# Fitting a nanobody to a helical site on a DUF4350 protein

The site on this DUF4350 domain-containing protein mixes helical leucines with acidic and basic side chains, beside a polar, glycine-containing loop. A binder has to cover nonpolar surface without leaving the nearby charges stripped of water and partners.

Target: MAGTPARPLVPEKLPVAIRASETVEGLARLYRKADARDRAATALRSTTRTRLAPLVGVPVSQAHAPEALLPALSAHLRGDGQSLHALLFGPPPSDDAALVRLADHLDALEREVRRP

Starting nanobody (VHH): QVQLVESGGGLVQAGGSLRLSCAASGRASRLVIVGWFRQAPGKERESVAAINQINGSTHYADSVKGRFTISRDNSKNTVYLQMNSLKPEDTAVYYCAATEGFRKEVLPSDRYWGQGTQVTVSS

Co-folded model of the target and the binder:
Amino acid sequence: MAGTPARPLVPEKLPVAIRASETVEGLARLYRKADARDRAATALRSTTRTRLAPLVGVPVSQAHAPEALLPALSAHLRGDGQSLHALLFGPPPSDDAALVRLADHLDALEREVRRP
Amino acid sequence: QVQLVESGGGLVQAGGSLRLSCAASGRASRLVIVGWFRQAPGKERESVAAINQINGSTHYADSVKGRFTISRDNSKNTVYLQMNSLKPEDTAVYYCAATEGFRKEVLPSDRYWGQGTQVTVSS
Repeated sequence: MAGTPARPLVPEKLPVAIRASETVEGLARLYRKADARDRAATALRSTTRTRLAPLVGVPVSQAHAPEALLPALSAHLRGDGQSLHALLFGPPPSDDAALVRLADHLDALEREVRRP
Repeated sequence: QVQLVESGGGLVQAGGSLRLSCAASGRASRLVIVGWFRQAPGKERESVAAINQINGSTHYADSVKGRFTISRDNSKNTVYLQMNSLKPEDTAVYYCAATEGFRKEVLPSDRYWGQGTQVTVSS
């Protein structure tokens, strides 16, 4: 009778492939989710930079250069350049809630730039 | 719309500590700056501390530097003010305030305000 517990379980003797397969699949799902989030953030930032550039007199070809876009945005808003750098060129969001905040802040920035 | 609700005020003896909380609800993910103001009877409302939601930077009034610490728990949309070494001069109604704007100058009417929480420091 299998003594259940004593991990006869044997999980050490179990085919490593079974446990390894489960671990690899789990890691792959986590990686794909994080990768999709990073790509979404990159796309949101890129789209926002492209929309902002003409509003502040920056050629679209320079929309993705911080040294071109940020001074123009900061002058237009009379605002904090470090916040703008972090928002438009900062690291990818660490979780889904951070992605939502990023999207909302990008949207708010665009609205504020469009105000006279 | 955003609603701000303060908590954590009360009566404390000089030298003591309190921690204030400001819970944001509604479209809280839009907030750029969250901070604290205070107003003692007969005095003008004054800025106490603020935290930038985008880059995490903080600012403090000179009168509270070294004694007060502002912090945030992003998962709870809550900002805290840890108040240590309290003095009778810190007695005031403390208001949480927040803005969605990126400009340095923000009119008081452009901020969201909580209802305030009383802090009383007895000697």

Nothing here is measured: all structures and effects on binding are a model's predictions. Numbering is sequential along each chain, not by an antibody scheme, and residues belong to the binder unless marked as the target's. Each variant is made from the template, the best design so far, and its edits carry forward only if it becomes the new template.

## Variant 1

Problem: What does V32I/F102Q do in CDR1 and CDR3?

Solution: Predicted affinity decreases sharply, and no reliable pose emerges. V32 only grazes target H105, whereas F102 lies against target L87, H105, A108 and L109. Polar glutamine probably suits that largely nonpolar patch poorly, though neither edit is tested alone.

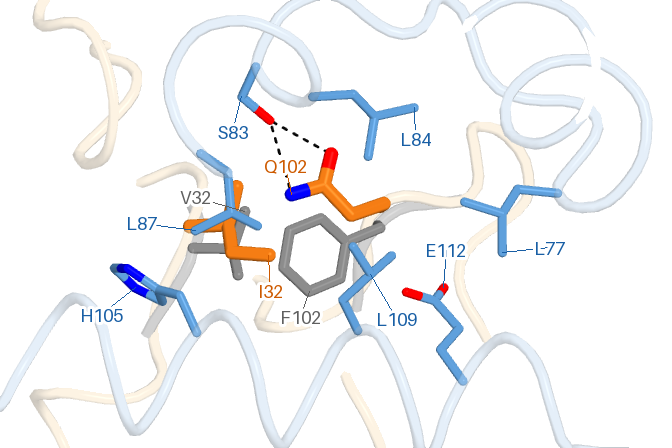
F102Q and V32I near target L87, H105 and L109, with old side chains gray, new ones orange and target residues blue. Here and below, any dashes link polar atoms that lie close in one sampled model; only those that persist from model to model count as bonds in the text.

## Variant 2

Problem: How does CDR2 respond to the smaller side chains of N52S/I54V?

Solution: Predicted affinity increases, making this the template. Valine keeps isoleucine's contacts with target A86, L87 and H105, while serine gives up asparagine's hydrogen bond to target S83. The contacts do not explain the gain.

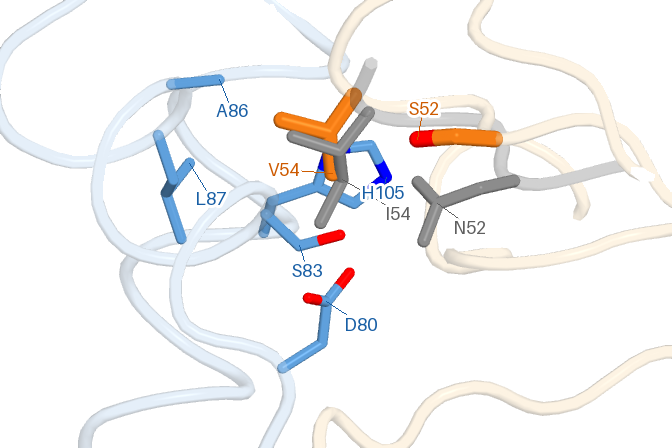
I54V and N52S beside target S83, A86, L87 and H105.

## Variant 3

Problem: What follows from N55D/S57G/G101R/D110A, across CDR2 and CDR3?

Solution: Predicted affinity increases, and all four edits join the template. Position 55 trades packing on target A86 for a hydrogen bond to target S83. Where glycine hardly reached target E112, R101 forms a salt bridge, despite nearby target R115. Positions 57 and 110 make no lasting contact, so the new polar pairings are plausible, but unseparated, causes.

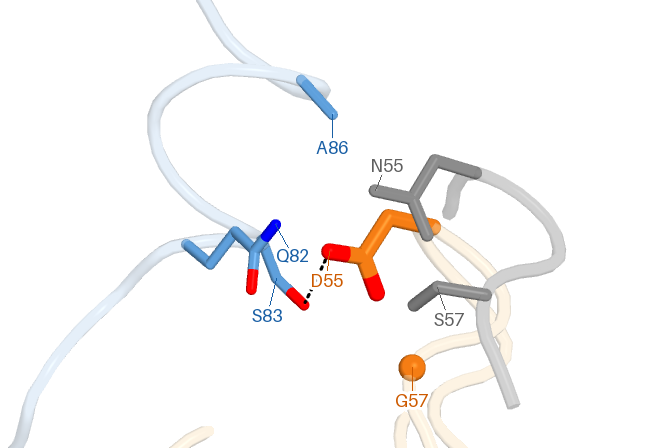
N55D and S57G with target Q82, S83 and A86.

## Variant 4

Problem: How does S52T/D55E/F102Y/E105H fare in the same loops?

Solution: There is a large decrease in predicted affinity. T52 rests against target S83, the longer E55 leaves it for target S94, and position 105 loses a marginal contact. Y102 hydrogen-bonds to target H105 but lacks phenylalanine's contact with target A108. Burying its hydroxyl may be costly, although any of the edits could contribute.

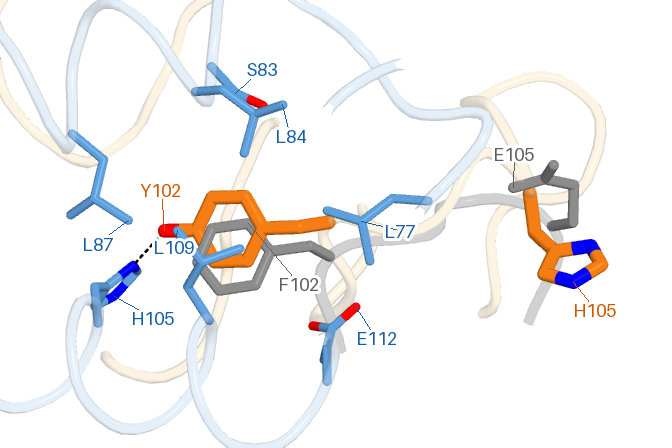
F102Y and E105H with target L84, L87, H105 and E112.

## Variant 5

Problem: What does the extra methyl of S29T do in CDR1?

Solution: Predicted affinity is essentially unchanged, so S29 stays. Threonine keeps the hydrogen bond to target D104 and the packing on target R101, and reaches target V100 without evident benefit.

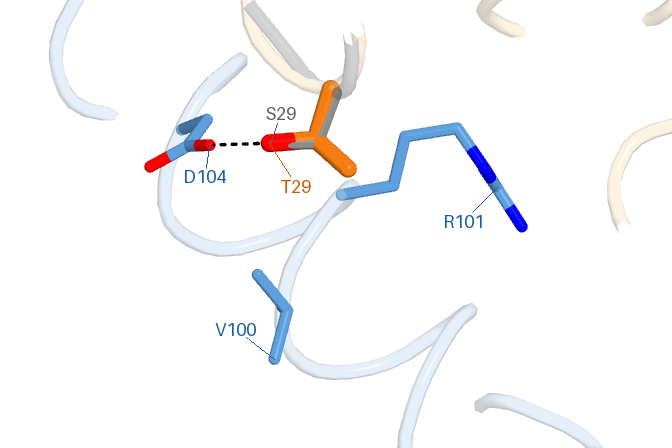
S29T beside target V100, R101 and D104.

## Variant 6

Problem: What happens with S29K/S52Y/D55H/R101W, spanning all three CDRs?

Solution: Predicted affinity decreases steeply, leaving the binder's placement uncertain. The edits replace the partners of target D104, S83 and E112 while adding bulk, so lost pairing and crowding are both possible reasons.

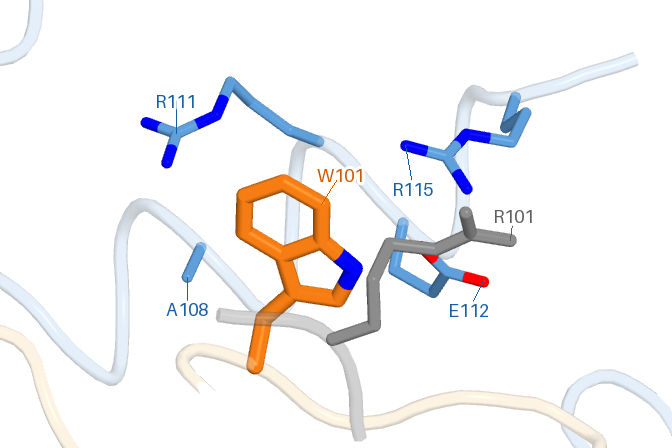
R101W near target A108, R111, E112 and R115.

## Variant 7

Problem: What is the effect of L107S in CDR3?

Solution: Predicted affinity increases, and S107 enters the template. Neither leucine nor serine steadily touches the target. Nearby, K104 gains contacts with target G79 and D80, while R103 leaves target L77 and the like charge of target R78. The effect appears indirect, perhaps through loop shape.

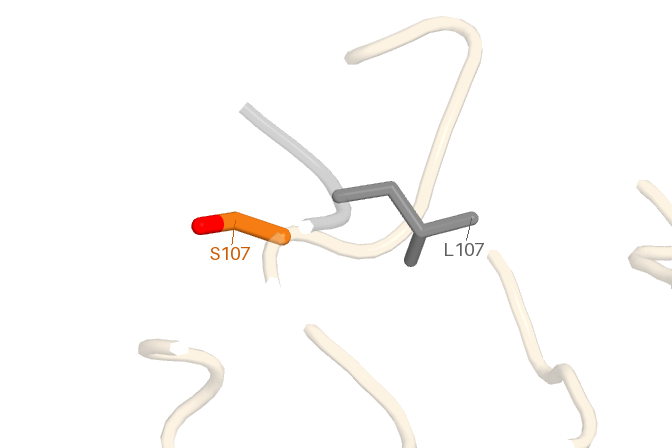
L107S, with no target residue close enough to draw.

## Variant 8

Problem: How does Q53W/V54I/D55N/R101S compare with the template?

Solution: Predicted affinity decreases greatly. Position 53 stays peripheral, and I54 and N55 shift from target S83 to target A86. S101 offers target E112 a hydrogen bond in place of a salt bridge. Losing the pairings gained in variant 3 probably contributes.

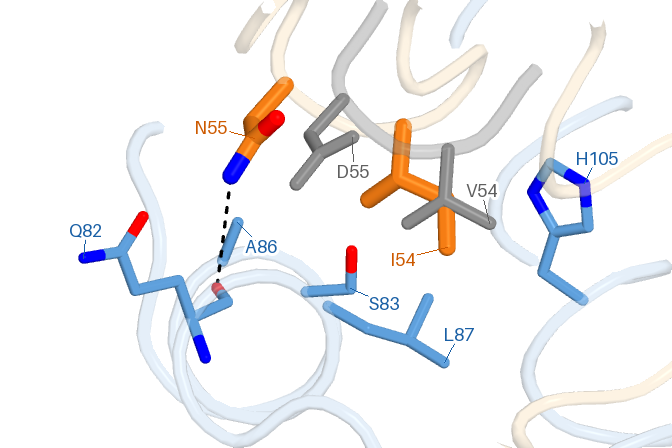
V54I and D55N near target S83, A86 and L87.

## Variant 9

Problem: What comes of V54H/E100Y/F102V/R103V, mostly in CDR3?

Solution: Predicted affinity decreases heavily, with no dependable pose. In the template, F102 spans target L84, L87 and L109, and R103 pairs with target D80. Valine has neither the reach nor the charge, which may explain part of the loss.

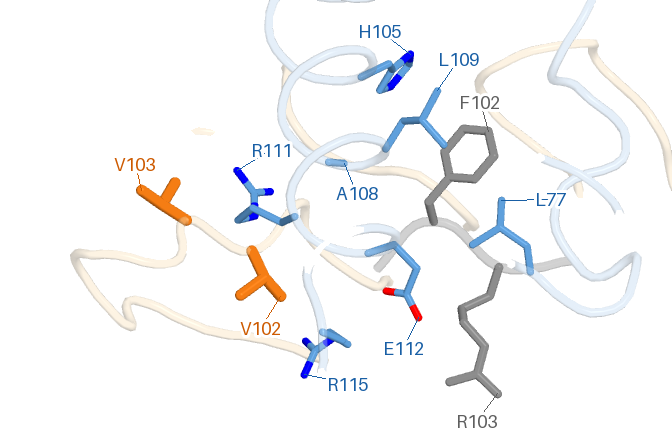
F102V and R103V overlaid on the template's pose, near target H105, L109 and E112.

## Variant 10

Problem: What does R30N/R101S/F102L/K104D do in CDR1 and CDR3?

Solution: A steep decrease in predicted affinity follows, and the pose is unresolved. The three basic residues replaced had touched the target's acidic D104, E112 and D80. Poorer charge matching is a reasonable guess, with leucine's share unknown.

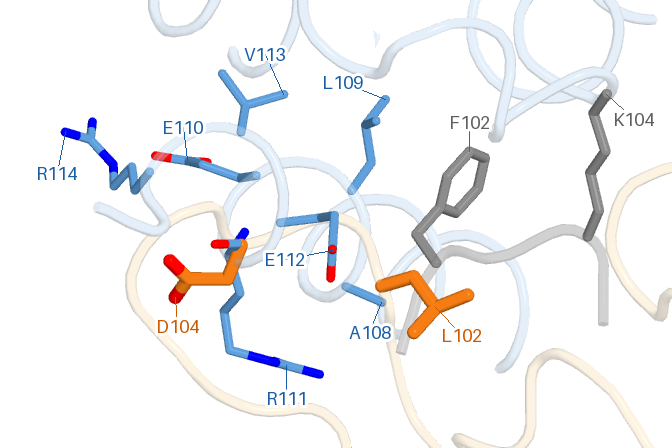
F102L and K104D overlaid on the template's pose, near target L109, E110 and E112.

## Variant 11

Problem: How does V54N/R103Y fare in CDR2 and CDR3?

Solution: Predicted affinity decreases. N54 hydrogen-bonds to the backbone of target S83 but loses valine's packing on target L87 and H105. Y103 rests on target L77, G79 and L84, giving up the salt bridge to target D80. The new contacts apparently do not repay the old.

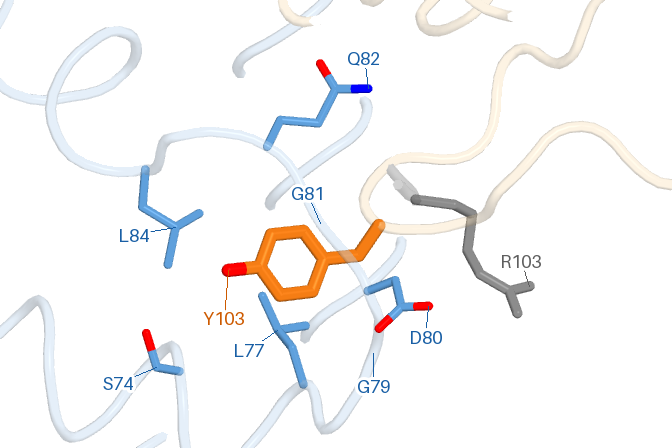
R103Y among target L77, G79, D80 and L84.

## Variant 12

Problem: What results from R30Y/V32E/S52L/K104T, across the three CDRs?

Solution: Predicted affinity decreases sharply, and the model cannot place the binder reliably. R30 had touched target D104, and K104 the loop around target D80, while V32 and S52 only brushed the surface. The cause cannot be narrowed to one edit.

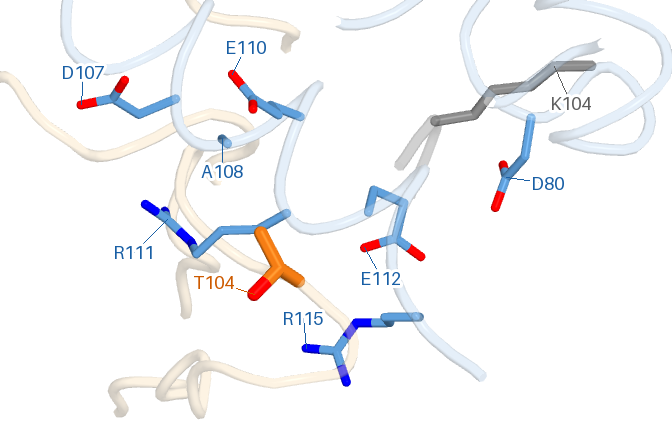
K104T overlaid on the template's pose, with target D80, R111 and E112.

## Variant 13

Problem: What happens when E100R/K104I rearranges the charges of CDR3?

Solution: The decrease in predicted affinity is large. I104 keeps none of lysine's contacts with target G79, D80 and Q82, and R100 puts a positive charge near target R111. Both detachment from the loop and repulsion may matter.

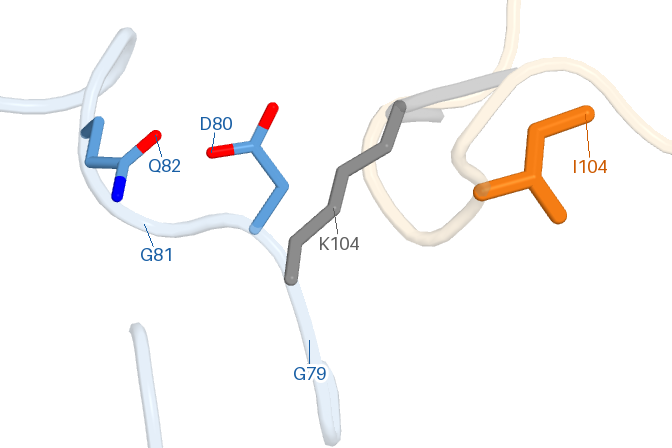
K104I with target G79, D80, G81 and Q82.

## Variant 14

Problem: What does R101I do alone in CDR3?

Solution: Predicted affinity decreases greatly. Isoleucine touches target E112 but cannot form arginine's salt bridge, and K104 loses its hydrogen bond to target G79. This single edit suggests that charge pairing matters more here than simple packing.

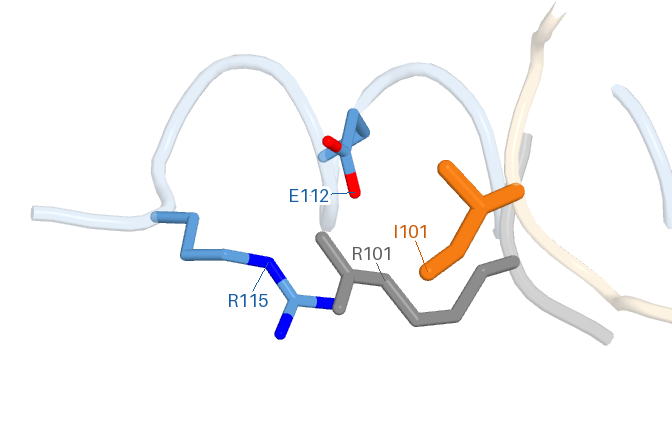
R101I beside target E112 and R115.

## Variant 15

Problem: How does CDR1 respond to S29Y?

Solution: Predicted affinity decreases steeply. Tyrosine leans on target D104 without serine's hydrogen bond, and contacts of R30 with target D104 and of D55 with target S83 also suffer. Since threonine is tolerated, the ring is probably too large.

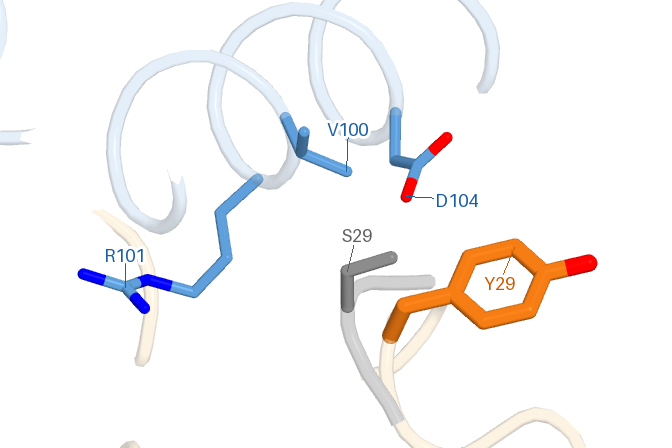
S29Y beside target V100, R101 and D104.

## Variant 16

Problem: What follows from the polar side chains of L31T/V54Q?

Solution: Predicted affinity decreases heavily, and no trustworthy pose remains. Both original residues meet target H105, L31 through its backbone. Glutamine may suit valine's nonpolar seat poorly, or threonine may alter the shape of CDR1.

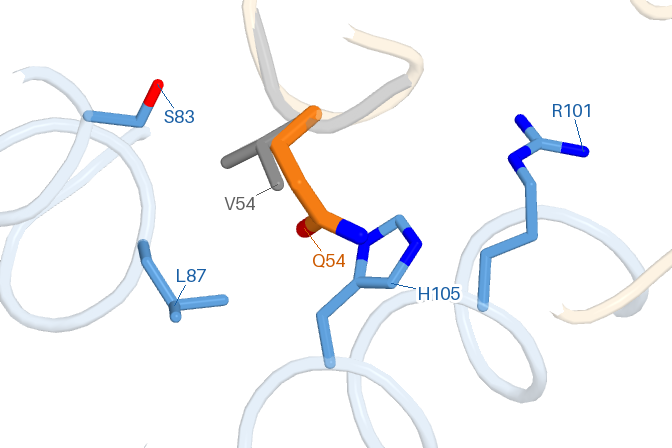
V54Q overlaid on the template's pose, near target S83, L87 and H105.

## Variant 17

Problem: What is the effect of D55S in CDR2?

Solution: Predicted affinity decreases. Serine still hydrogen-bonds to target S83, so that bond alone seems not to account for aspartate's advantage. Contacts elsewhere are both gained and lost, giving no clear explanation.

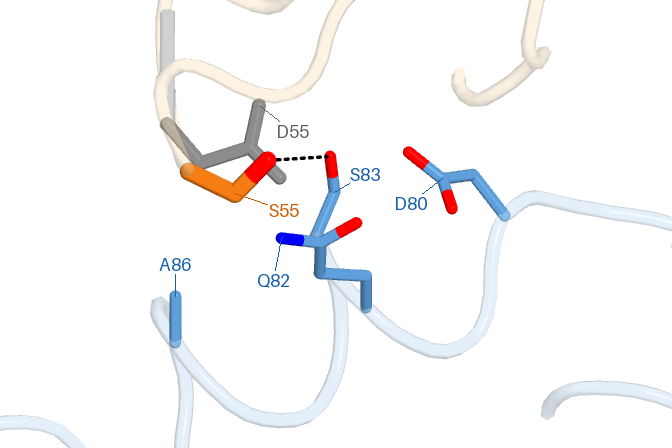
D55S near target D80, Q82, S83 and A86.

## Variant 18

Problem: How does V54K/F102I fare in CDR2 and CDR3?

Solution: A large decrease in predicted affinity results, without a reliable pose. V54 and F102 both cover target L87. A charge beside that leucine could be costly, as could replacing a flat ring with β-branched isoleucine.

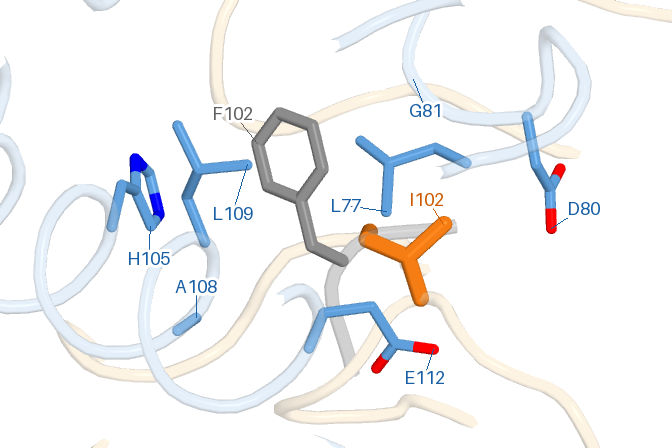
F102I overlaid on the template's pose, near target H105, A108 and L109.

## Variant 19

Problem: How does V54I/F102L fare at the same positions?

Solution: Predicted affinity holds about level, and the template stays. I54 keeps valine's contacts and adds target Q82. L102 touches target G81, Q82 and L109, but no longer target L84, L87 or A108. An aromatic ring thus seems dispensable, at least alongside I54.

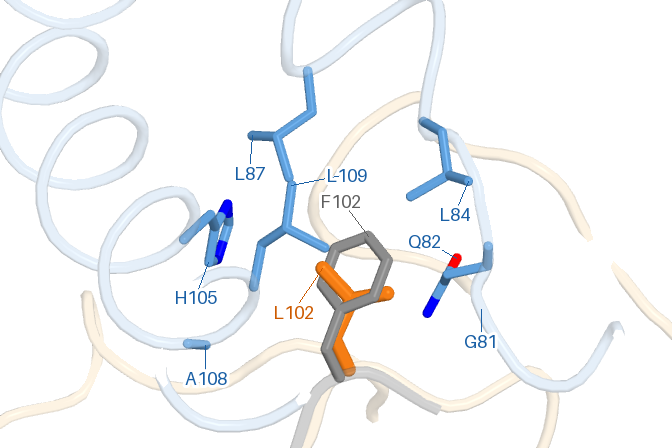
F102L among target G81, Q82, L87 and L109.

## What this target wants

The best design is variant 7, which carries N52S/I54V/N55D/S57G/G101R/L107S/D110A and has far higher predicted affinity than the start.

Final nanobody: QVQLVESGGGLVQAGGSLRLSCAASGRASRLVIVGWFRQAPGKERESVAAISQVDGGTHYADSVKGRFTISRDNSKNTVYLQMNSLKPEDTAVYYCAATERFRKEVSPSARYWGQGTQVTVSS

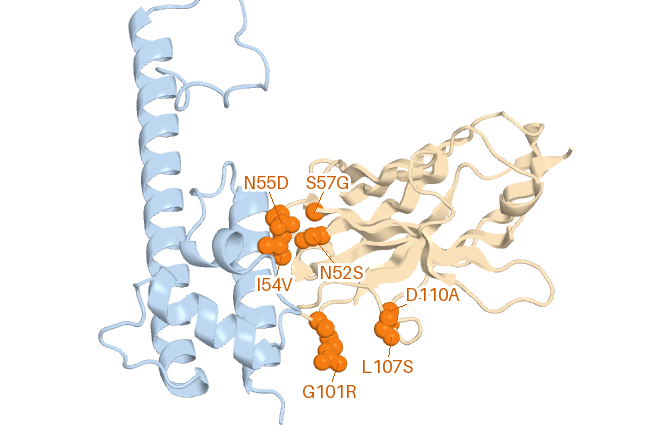
The final complex, with the target pale blue, the binder pale orange and side chains that differ from the start as orange spheres.

The predictions favor a nonpolar center: valine at 54 against target L87 and H105, and phenylalanine at 102 across target L84, L87 and L109. Isoleucine at 54 with leucine at 102 does about as well.

Around that center, they favor basic side chains facing the target's acids. The evidence is clearest for R101 with target E112, while R103 and K104, at the loop around target D80, are only changed alongside other edits. They also favor a small hydroxyl residue at 29 for target D104, aspartate at 55 beside target S83, and serine over leucine at 107, outside the direct interface.

The changes to avoid, by these predictions, are a bulky ring at 29 and loss of the charge at 101, and, less certainly, polar residues at 54 or 102 and removal of the basic side chains at 103 and 104.